A helical minibinder against a bacterial nucleotidyl transferase domain

The starting design is an 88-residue minibinder that lays its fourth helix across a bacterial polymerase nucleotidyl transferase domain-containing protein, with support from its second and third helices.

Target sequence: MISEQTIQQAAHLLGEAAKPAKVILFGSYARGDARESSDLDFLVIEPELRDKFNEMVRLRQVLRPLRVPVDILVYSQEEINQQQGACSTAVYWALREGRVLYDTAH

Starting binder sequence: SMSLEELKRRFYELFRRLMESEDDAEVRRLARQLAVVARQLFLKRELPGLKQWERAYREAMASGEPEALRELFGAVRTLFTFLIPAKQ

Predicted complex (target, then binder):
Amino acid sequence: MISEQTIQQAAHLLGEAAKPAKVILFGSYARGDARESSDLDFLVIEPELRDKFNEMVRLRQVLRPLRVPVDILVYSQEEINQQQGACSTAVYWALREGRVLYDTAH
Amino acid sequence: SMSLEELKRRFYELFRRLMESEDDAEVRRLARQLAVVARQLFLKRELPGLKQWERAYREAMASGEPEALRELFGAVRTLFTFLIPAKQ
């Protein structure tokens, strides 16, 4: 099981690497029902996002020294705004269940 | 054409093989097969970012670095896990 200290450290590293950004923990660790095999699930929201896949790769590399299983979704603020008007299961649940752990997206 | 569930199964099978392989030539061959399946998943679900992904794929293949391919397909796996719903 991944500790709360490690979770906070991961969110801080993501936020510093992506700032200005909002970092939201979601999934089983946010719900409190994580198991030994569970990944950390993060949604990172950036004001602008030019290259979603290279940014997802870059942020995964930032967390590599922690050696924890992690899934990272990266969205622009505009994409999030459009998703709130549409049914997207993962983003919808991240925004409703998630814990905001870093927020400099202003 | 393959069903969504068949595409998902094929993607995850190829993904596992790519991540487990220590043979650079095999990683490149698997990446080409994975790219075909990934494109079909993007199109079938009308997922955003297909053009951005295709650019990233071409760059990773051109780099000659098998780790660039592993990392790219790791990101794509994450996207598919969260944006393609589980079987109902």
């Amino acid at each position: 099981m991944i500790s709360e200290q490690t979770i906070q450290q991961a969110a801080h590293l993501l936020g510093e690497a992506a700032k200005p950004a909002k970092v939201i923990l979601f999934g089983s660790y946010a719900r409190g029902d994580a198991r030994e095999s569970s990944d950390l699930d993060f949604l990172v929201i950036e004001p602008e996002l030019r290259d979603k896949f290279n940014e997802m790769v870059r942020l995964r590399q930032v967390l590599r020294p922690l050696r924890v299983p992690v899934d990272i979704l990266v969205y622009s603020q505009e994409e999030i705004n459009q998703q709130q008007g549409a049914c997207s299961t993962a983003v919808y649940w991240a925004l409703r269940e998630g814990r905001v752990l870093y927020d400099t997206a202003h | 054409s393959m069903s969504l569930e068949e595409l998902k199964r094929r993607f995850y099978e190829l993904f596992r093989r790519l991540m487990e392989s220590e043979d650079d030539a095999e990683v490149r061959r698997l990446a080409r097969q994975l790219a075909v399946v990934a494109r079909q998943l993007f199109l079938k679900r009308e997922l955003p970012g297909l053009k951005q992904w295709e650019r990233a794929y071409r760059e990773a293949m051109a780099s000659g670095e098998p780790e660039a391919l592993r990392e790219l397909f790791g990101a794509v796996r994450t996207l598919f896990t969260f944006l393609i719903p589980a079987k109902q």

Binder helix 4 runs from a target helix bearing Phe53, Met56 and Arg64 to a target strand bearing Asp71 and Leu73. Every structure and binding outcome here comes from computational prediction, not measurement. Each mutant is compared with the parent, the best design so far, and its mutations are carried forward only if it scores above that parent.

The first mutant carries p.Ala75Phe in helix 4, where the alanine rests against target Met56. It scores below the parent. No reliable binding arrangement emerges, perhaps because a ring cannot fit where a methyl group sat.

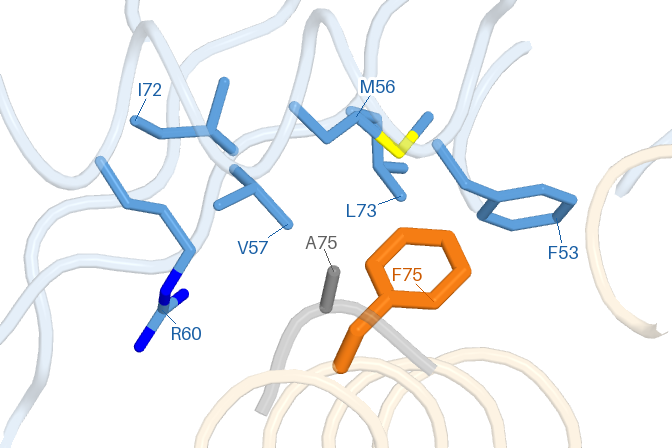
The p.Ala75Phe site near target Phe53, Met56 and Val57, with the old side chain gray, the new one orange and target residues blue. In every panel, a dashed line is a polar contact in that particular model; a bond that most other predictions lack is treated as absent in the text.

Next, p.Trp53Tyr in helix 3 accompanies p.Glu71Arg in helix 4. The tryptophan touches target Phe53; the glutamate contacts target Val57, hydrogen-bonds to Gln61 and forms a salt bridge with Arg64. Predicted affinity is essentially unchanged. The binder sits differently, with its tyrosine still on target Phe53 and its arginine only grazing target Asn54.

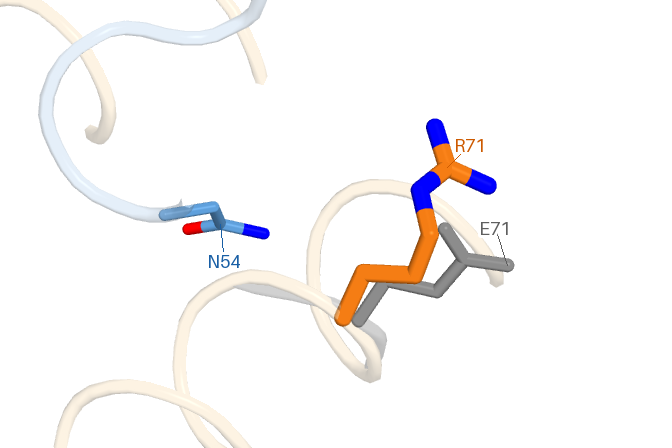
The p.Glu71Arg site near target Asn54, with the parent overlaid on the new pose.

Another mutant combines p.Trp53Ile, at the contact with target Phe53, and p.Thr78His. The helix 4 threonine nestles among target Met56, Ile72 and Leu73 and hydrogen-bonds to Asp71. The pair is expected to reduce affinity. The binder cannot be placed confidently; either the lost aromatic ring or the bulkier histidine could be responsible.

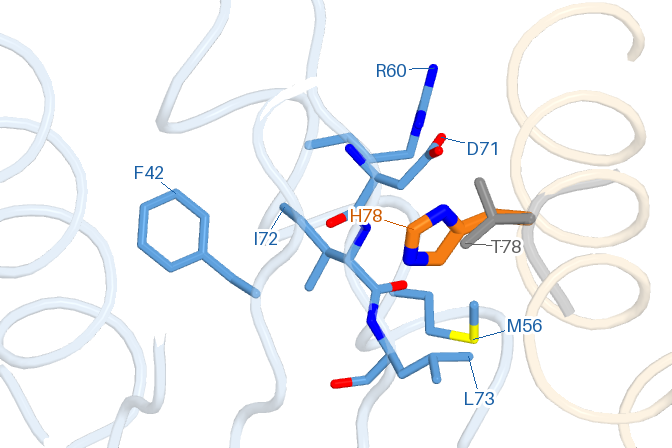
The p.Thr78His site near target Met56, Asp71 and Leu73, overlaid on the parent's pose.

The mutation p.Arg77Met replaces a helix 4 arginine that forms a salt bridge with target Asp71. This mutant scores below the parent and has no dependable docking. Methionine is long but neutral, which suggests that the positive charge matters.

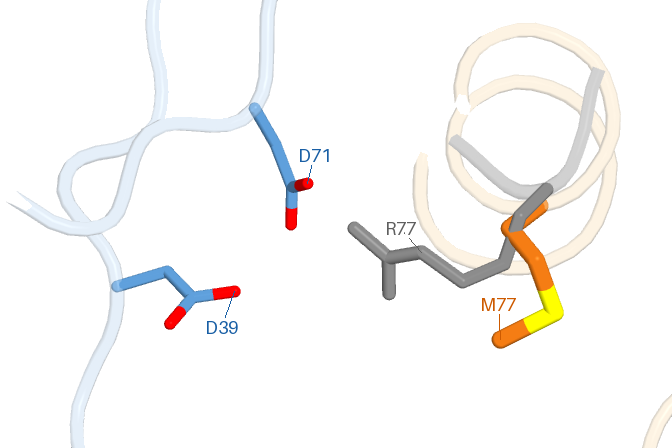
The p.Arg77Met site near target Asp39 and Asp71, overlaid on the parent's pose.

In helix 4, p.Thr78Ile changes the hydrogen-bond partner of target Asp71, while p.Leu83Val shortens a residue that brushes target Tyr75 and Ser88. Together they are expected to reduce affinity, and the placement is uncertain. Isoleucine keeps threonine's branching but lacks its hydroxyl, a plausible cost, though the valine may contribute.

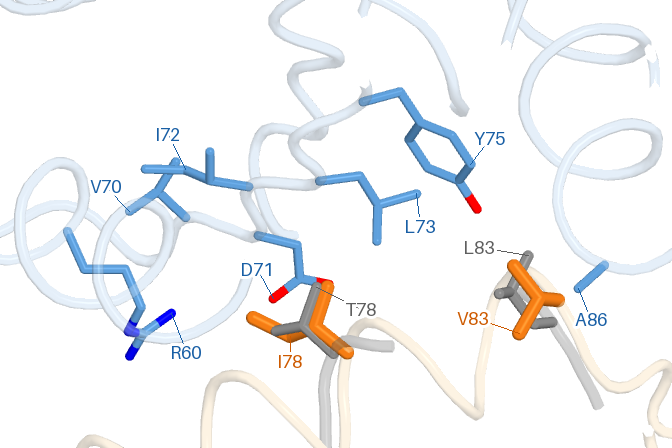
The p.Thr78Ile and p.Leu83Val sites with target Asp71, Leu73 and Tyr75.

With p.Phe82Glu, the mutation falls on a helix 4 ring lying against target Phe26, Asp41, Asp71, Leu73 and Ala90. The mutant scores below the parent, with no convincing complex. A carboxylate probably suits neither the nonpolar side chains nor the two aspartates.

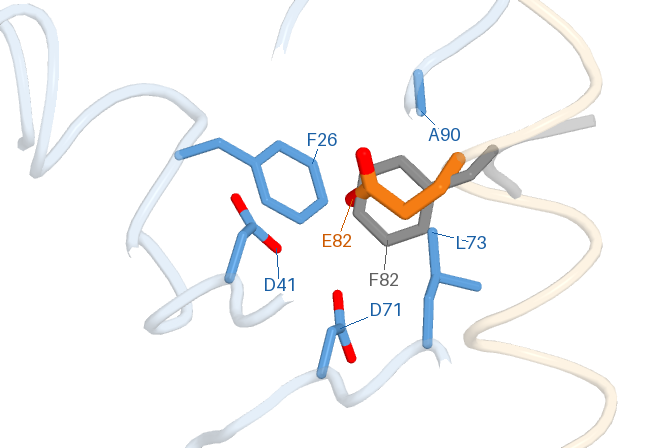
The p.Phe82Glu site among target Phe26, Asp41, Asp71, Leu73 and Ala90.

Two rings arrive with p.Glu71Phe and p.Thr78Tyr, replacing the binder's polar links to target Gln61, Arg64 and Asp71. Reduced affinity is expected. The model offers no trustworthy contacts, but lost polar bonds and crowding at binder position 78 are both possible causes.

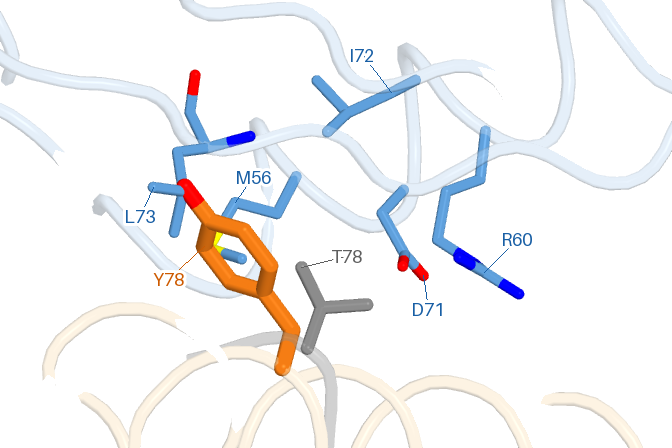
The p.Thr78Tyr site near target Met56, Asp71 and Leu73, overlaid on the parent's pose.

The mutations p.Gly74Gln and p.Ala75Met enlarge helix 4 neighbors that respectively skim target Arg60 and touch target Met56. The result scores below the parent and lacks a settled orientation. As with phenylalanine at binder position 75, extra bulk may hold the helix off the target.

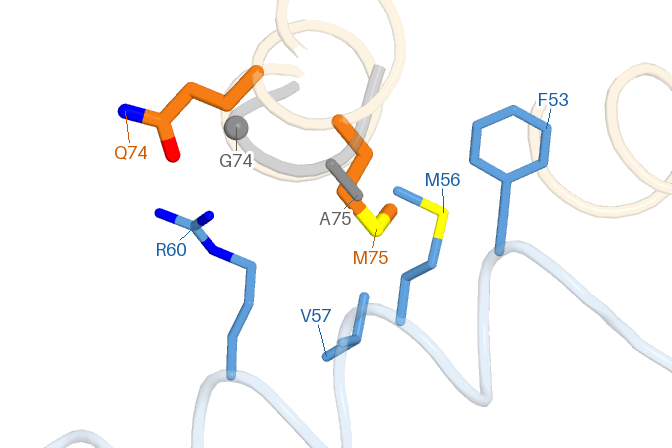
The p.Gly74Gln and p.Ala75Met sites with target Phe53, Met56, Val57 and Arg60.

Next come p.Phe42Lys, at a helix 2 contact with target Phe53, and p.Arg77Glu, at the salt bridge to target Asp71. They are expected to reduce affinity, and the interface is unresolved. Glutamate may repel the aspartate, while lysine may be a poor substitute for aromatic packing.

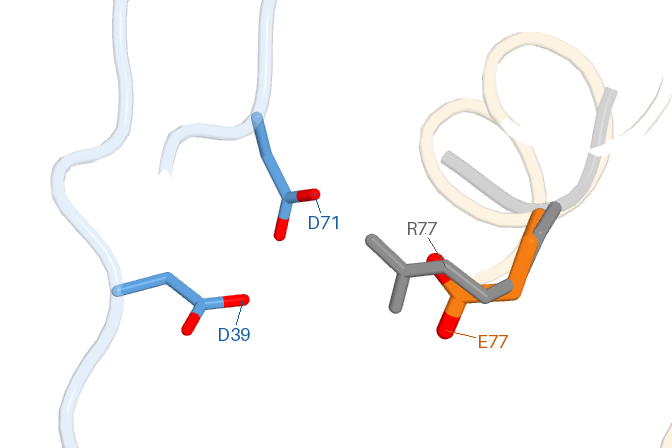
The p.Arg77Glu site near target Asp39 and Asp71, overlaid on the parent's pose.

In helix 3, p.Arg55Lys alters the salt-bridge partner of target Asp51; alongside it, p.Phe82Asn replaces the ring beside target Phe26 and Leu73. This mutant scores below the parent, without a reliable pose. Since lysine retains the charge, the missing ring is the likelier cause, though the effects are not separated.

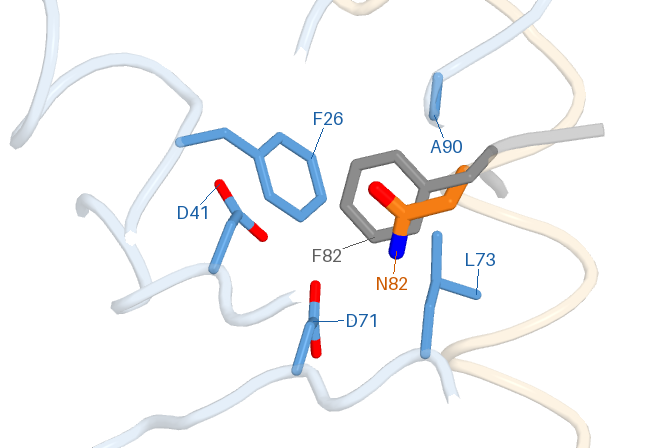
The p.Phe82Asn site among target Phe26, Asp41, Asp71, Leu73 and Ala90.

The pair p.Trp53Phe and p.Glu71Asp shrinks both the ring on target Phe53 and the acid that reaches target Val57, Gln61 and Arg64. It scores far above the parent, and both mutations are carried forward. Binder Phe53 still meets target Phe53, and binder Asp71 keeps the Arg64 bridge while touching Gln61 without a hydrogen bond. Binder Glu67 and Leu79 gain packing against target Arg64 and Met56, respectively, while binder Gln52 loses its hydrogen bond to the target Lys52 backbone. Smaller side chains of similar chemistry may let the helices seat better.

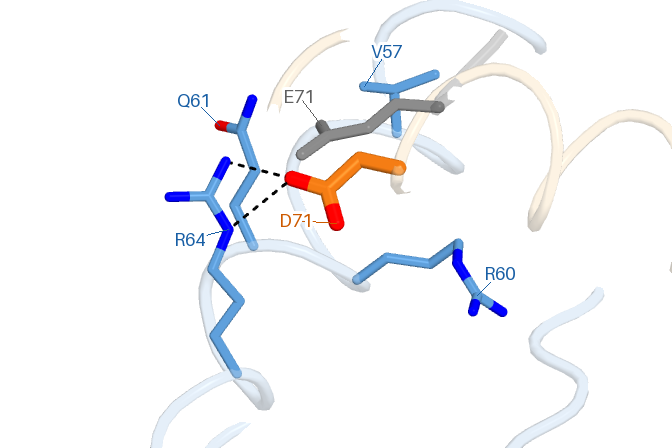
The p.Glu71Asp site with target Val57, Arg60, Gln61 and Arg64.

On this parent, p.Arg77Lys joins p.Phe80Val in helix 4. The arginine now bridges target Asp39 and Asp71, whereas the phenylalanine has no consistent target contact. The mutations are expected to enhance affinity greatly, and both are kept. Lysine preserves both bridges and also packs against target Asp71; valine makes no lasting contact. Lysine may fit the acidic pair better, but an indirect effect of valine cannot be excluded.

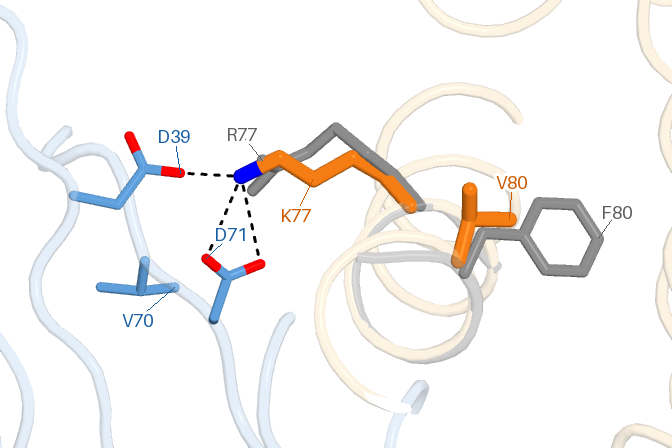
The p.Arg77Lys and p.Phe80Val sites with target Asp39, Val70 and Asp71.

The mutation p.Gly49Ala changes a loop residue with no stable target contact, and p.Glu67Lys changes a helix 4 residue lying against target Arg64. The mutant scores far below the parent, and its docking is uncertain. Lysine may repel the arginine, or the loop may need glycine's flexibility.

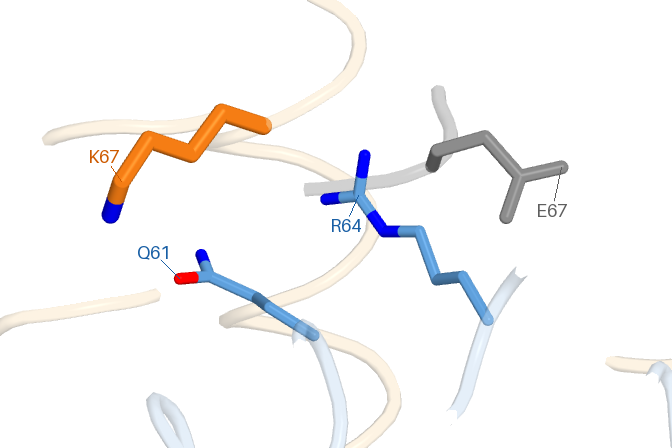
The p.Glu67Lys site near target Gln61 and Arg64, overlaid on the parent's pose.

Alone, p.Leu72Val trims a helix 4 side chain that touches target Phe53. It is expected to enhance affinity, and the mutant becomes the parent. Valine contacts both target Phe53 and Val57, while binder Ala75 loses its contact with Val57. The compact, branched side chain seems to match this nonpolar surface better.

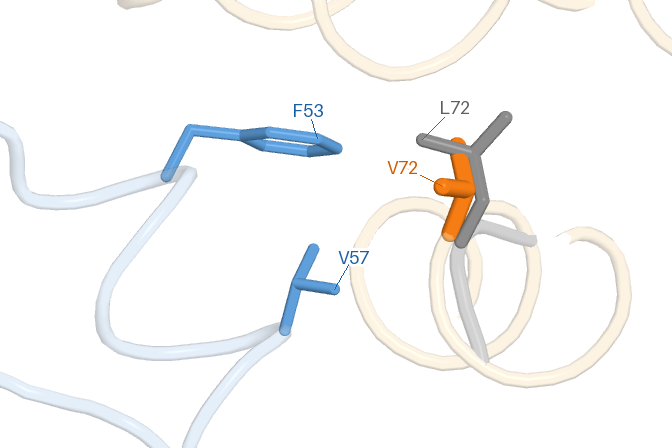
The p.Leu72Val site with target Phe53 and Val57.

Next, p.Phe82Tyr adds a hydroxyl to the ring beside target Phe26 and Asp41, and p.Leu83Glu replaces a glancing contact with target Tyr75 and Ser88. The mutant scores about level with the parent, which stays. Tyrosine retains the ring's contacts and hydrogen-bonds to target Asp41, glutamate hydrogen-bonds to target Tyr75, and binder Gln52 loses its packing against target Phe53. The new bonds may only repay the cost of stripping water from polar groups.

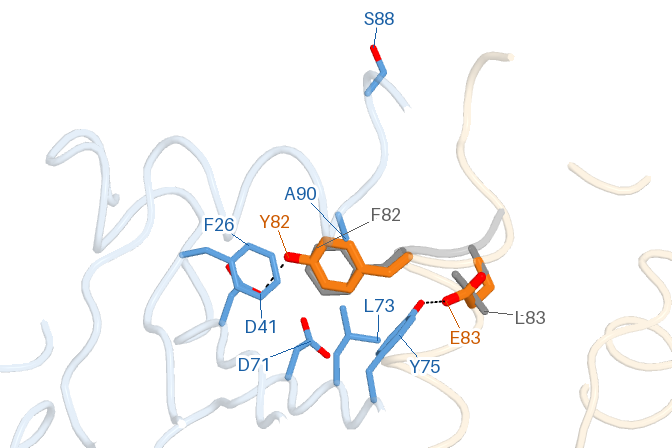
The p.Phe82Tyr and p.Leu83Glu sites with target Phe26, Asp41, Tyr75 and Ser88.

In helix 4, p.Arg70Glu reverses a charge at the edge of target Arg60, while p.Phe82Ser replaces the ring against target Phe26 and Leu73. A large reduction in affinity is expected. No clear binding mode appears, consistent with the other mutants lacking this ring, although the glutamate's share is unknown.

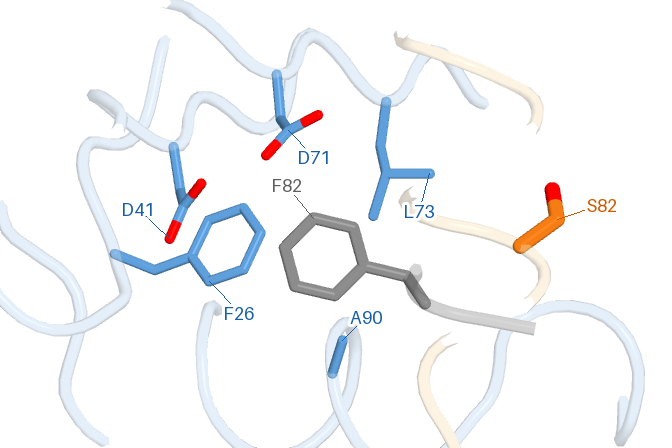
The p.Phe82Ser site near target Phe26, Asp41 and Leu73, overlaid on the parent's pose.

The mutation p.Ala75Asp replaces the methyl group that now touches target Phe53 and Met56. This mutant scores far below the parent and cannot be positioned reliably. Aspartate probably forces both charge and extra volume into a tight, nonpolar space.

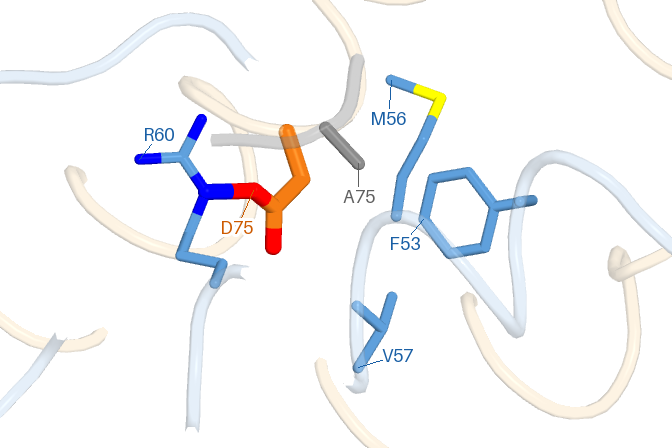
The p.Ala75Asp site with target Phe53, Met56, Val57 and Arg60.

The best design overall carries p.Trp53Phe, p.Glu71Asp, p.Leu72Val, p.Arg77Lys and p.Phe80Val. It scores far above the starting design, and its interface is predicted with confidence.

Final binder sequence: SMSLEELKRRFYELFRRLMESEDDAEVRRLARQLAVVARQLFLKRELPGLKQFERAYREAMASGEPEALRDVFGAVKTLVTFLIPAKQ

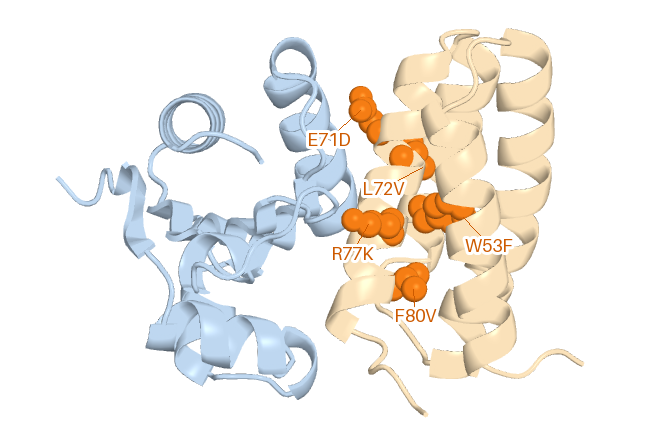
The whole final complex, with the target pale blue, the binder pale orange and side chains that differ from the start as orange spheres.

Against this target, the predictions favor close nonpolar packing over its Phe53, Met56 and Val57. The binder supplies this through an aromatic residue at 53, valine at 72 and a small alanine at 75, supported by its Gln52, Ala56, Val76 and Leu79. Near target Arg64, the favored design presents the acids Glu65, Glu67 and Asp71. Binder Phe53 and Asp71 are supported only as a pair, as are Lys77 and Val80.

Around target Asp71 and Leu73, the predictions favor a positive charge at binder position 77, a small hydrogen-bonding threonine at 78, and phenylalanine or tyrosine at 82. They disfavor bulk or negative charge at binder position 75, loss of the positive charge at 77, and nonaromatic polar residues at 82. Larger residues at 78 and lysine at 67 also look unfavorable, although that evidence comes only from double mutants.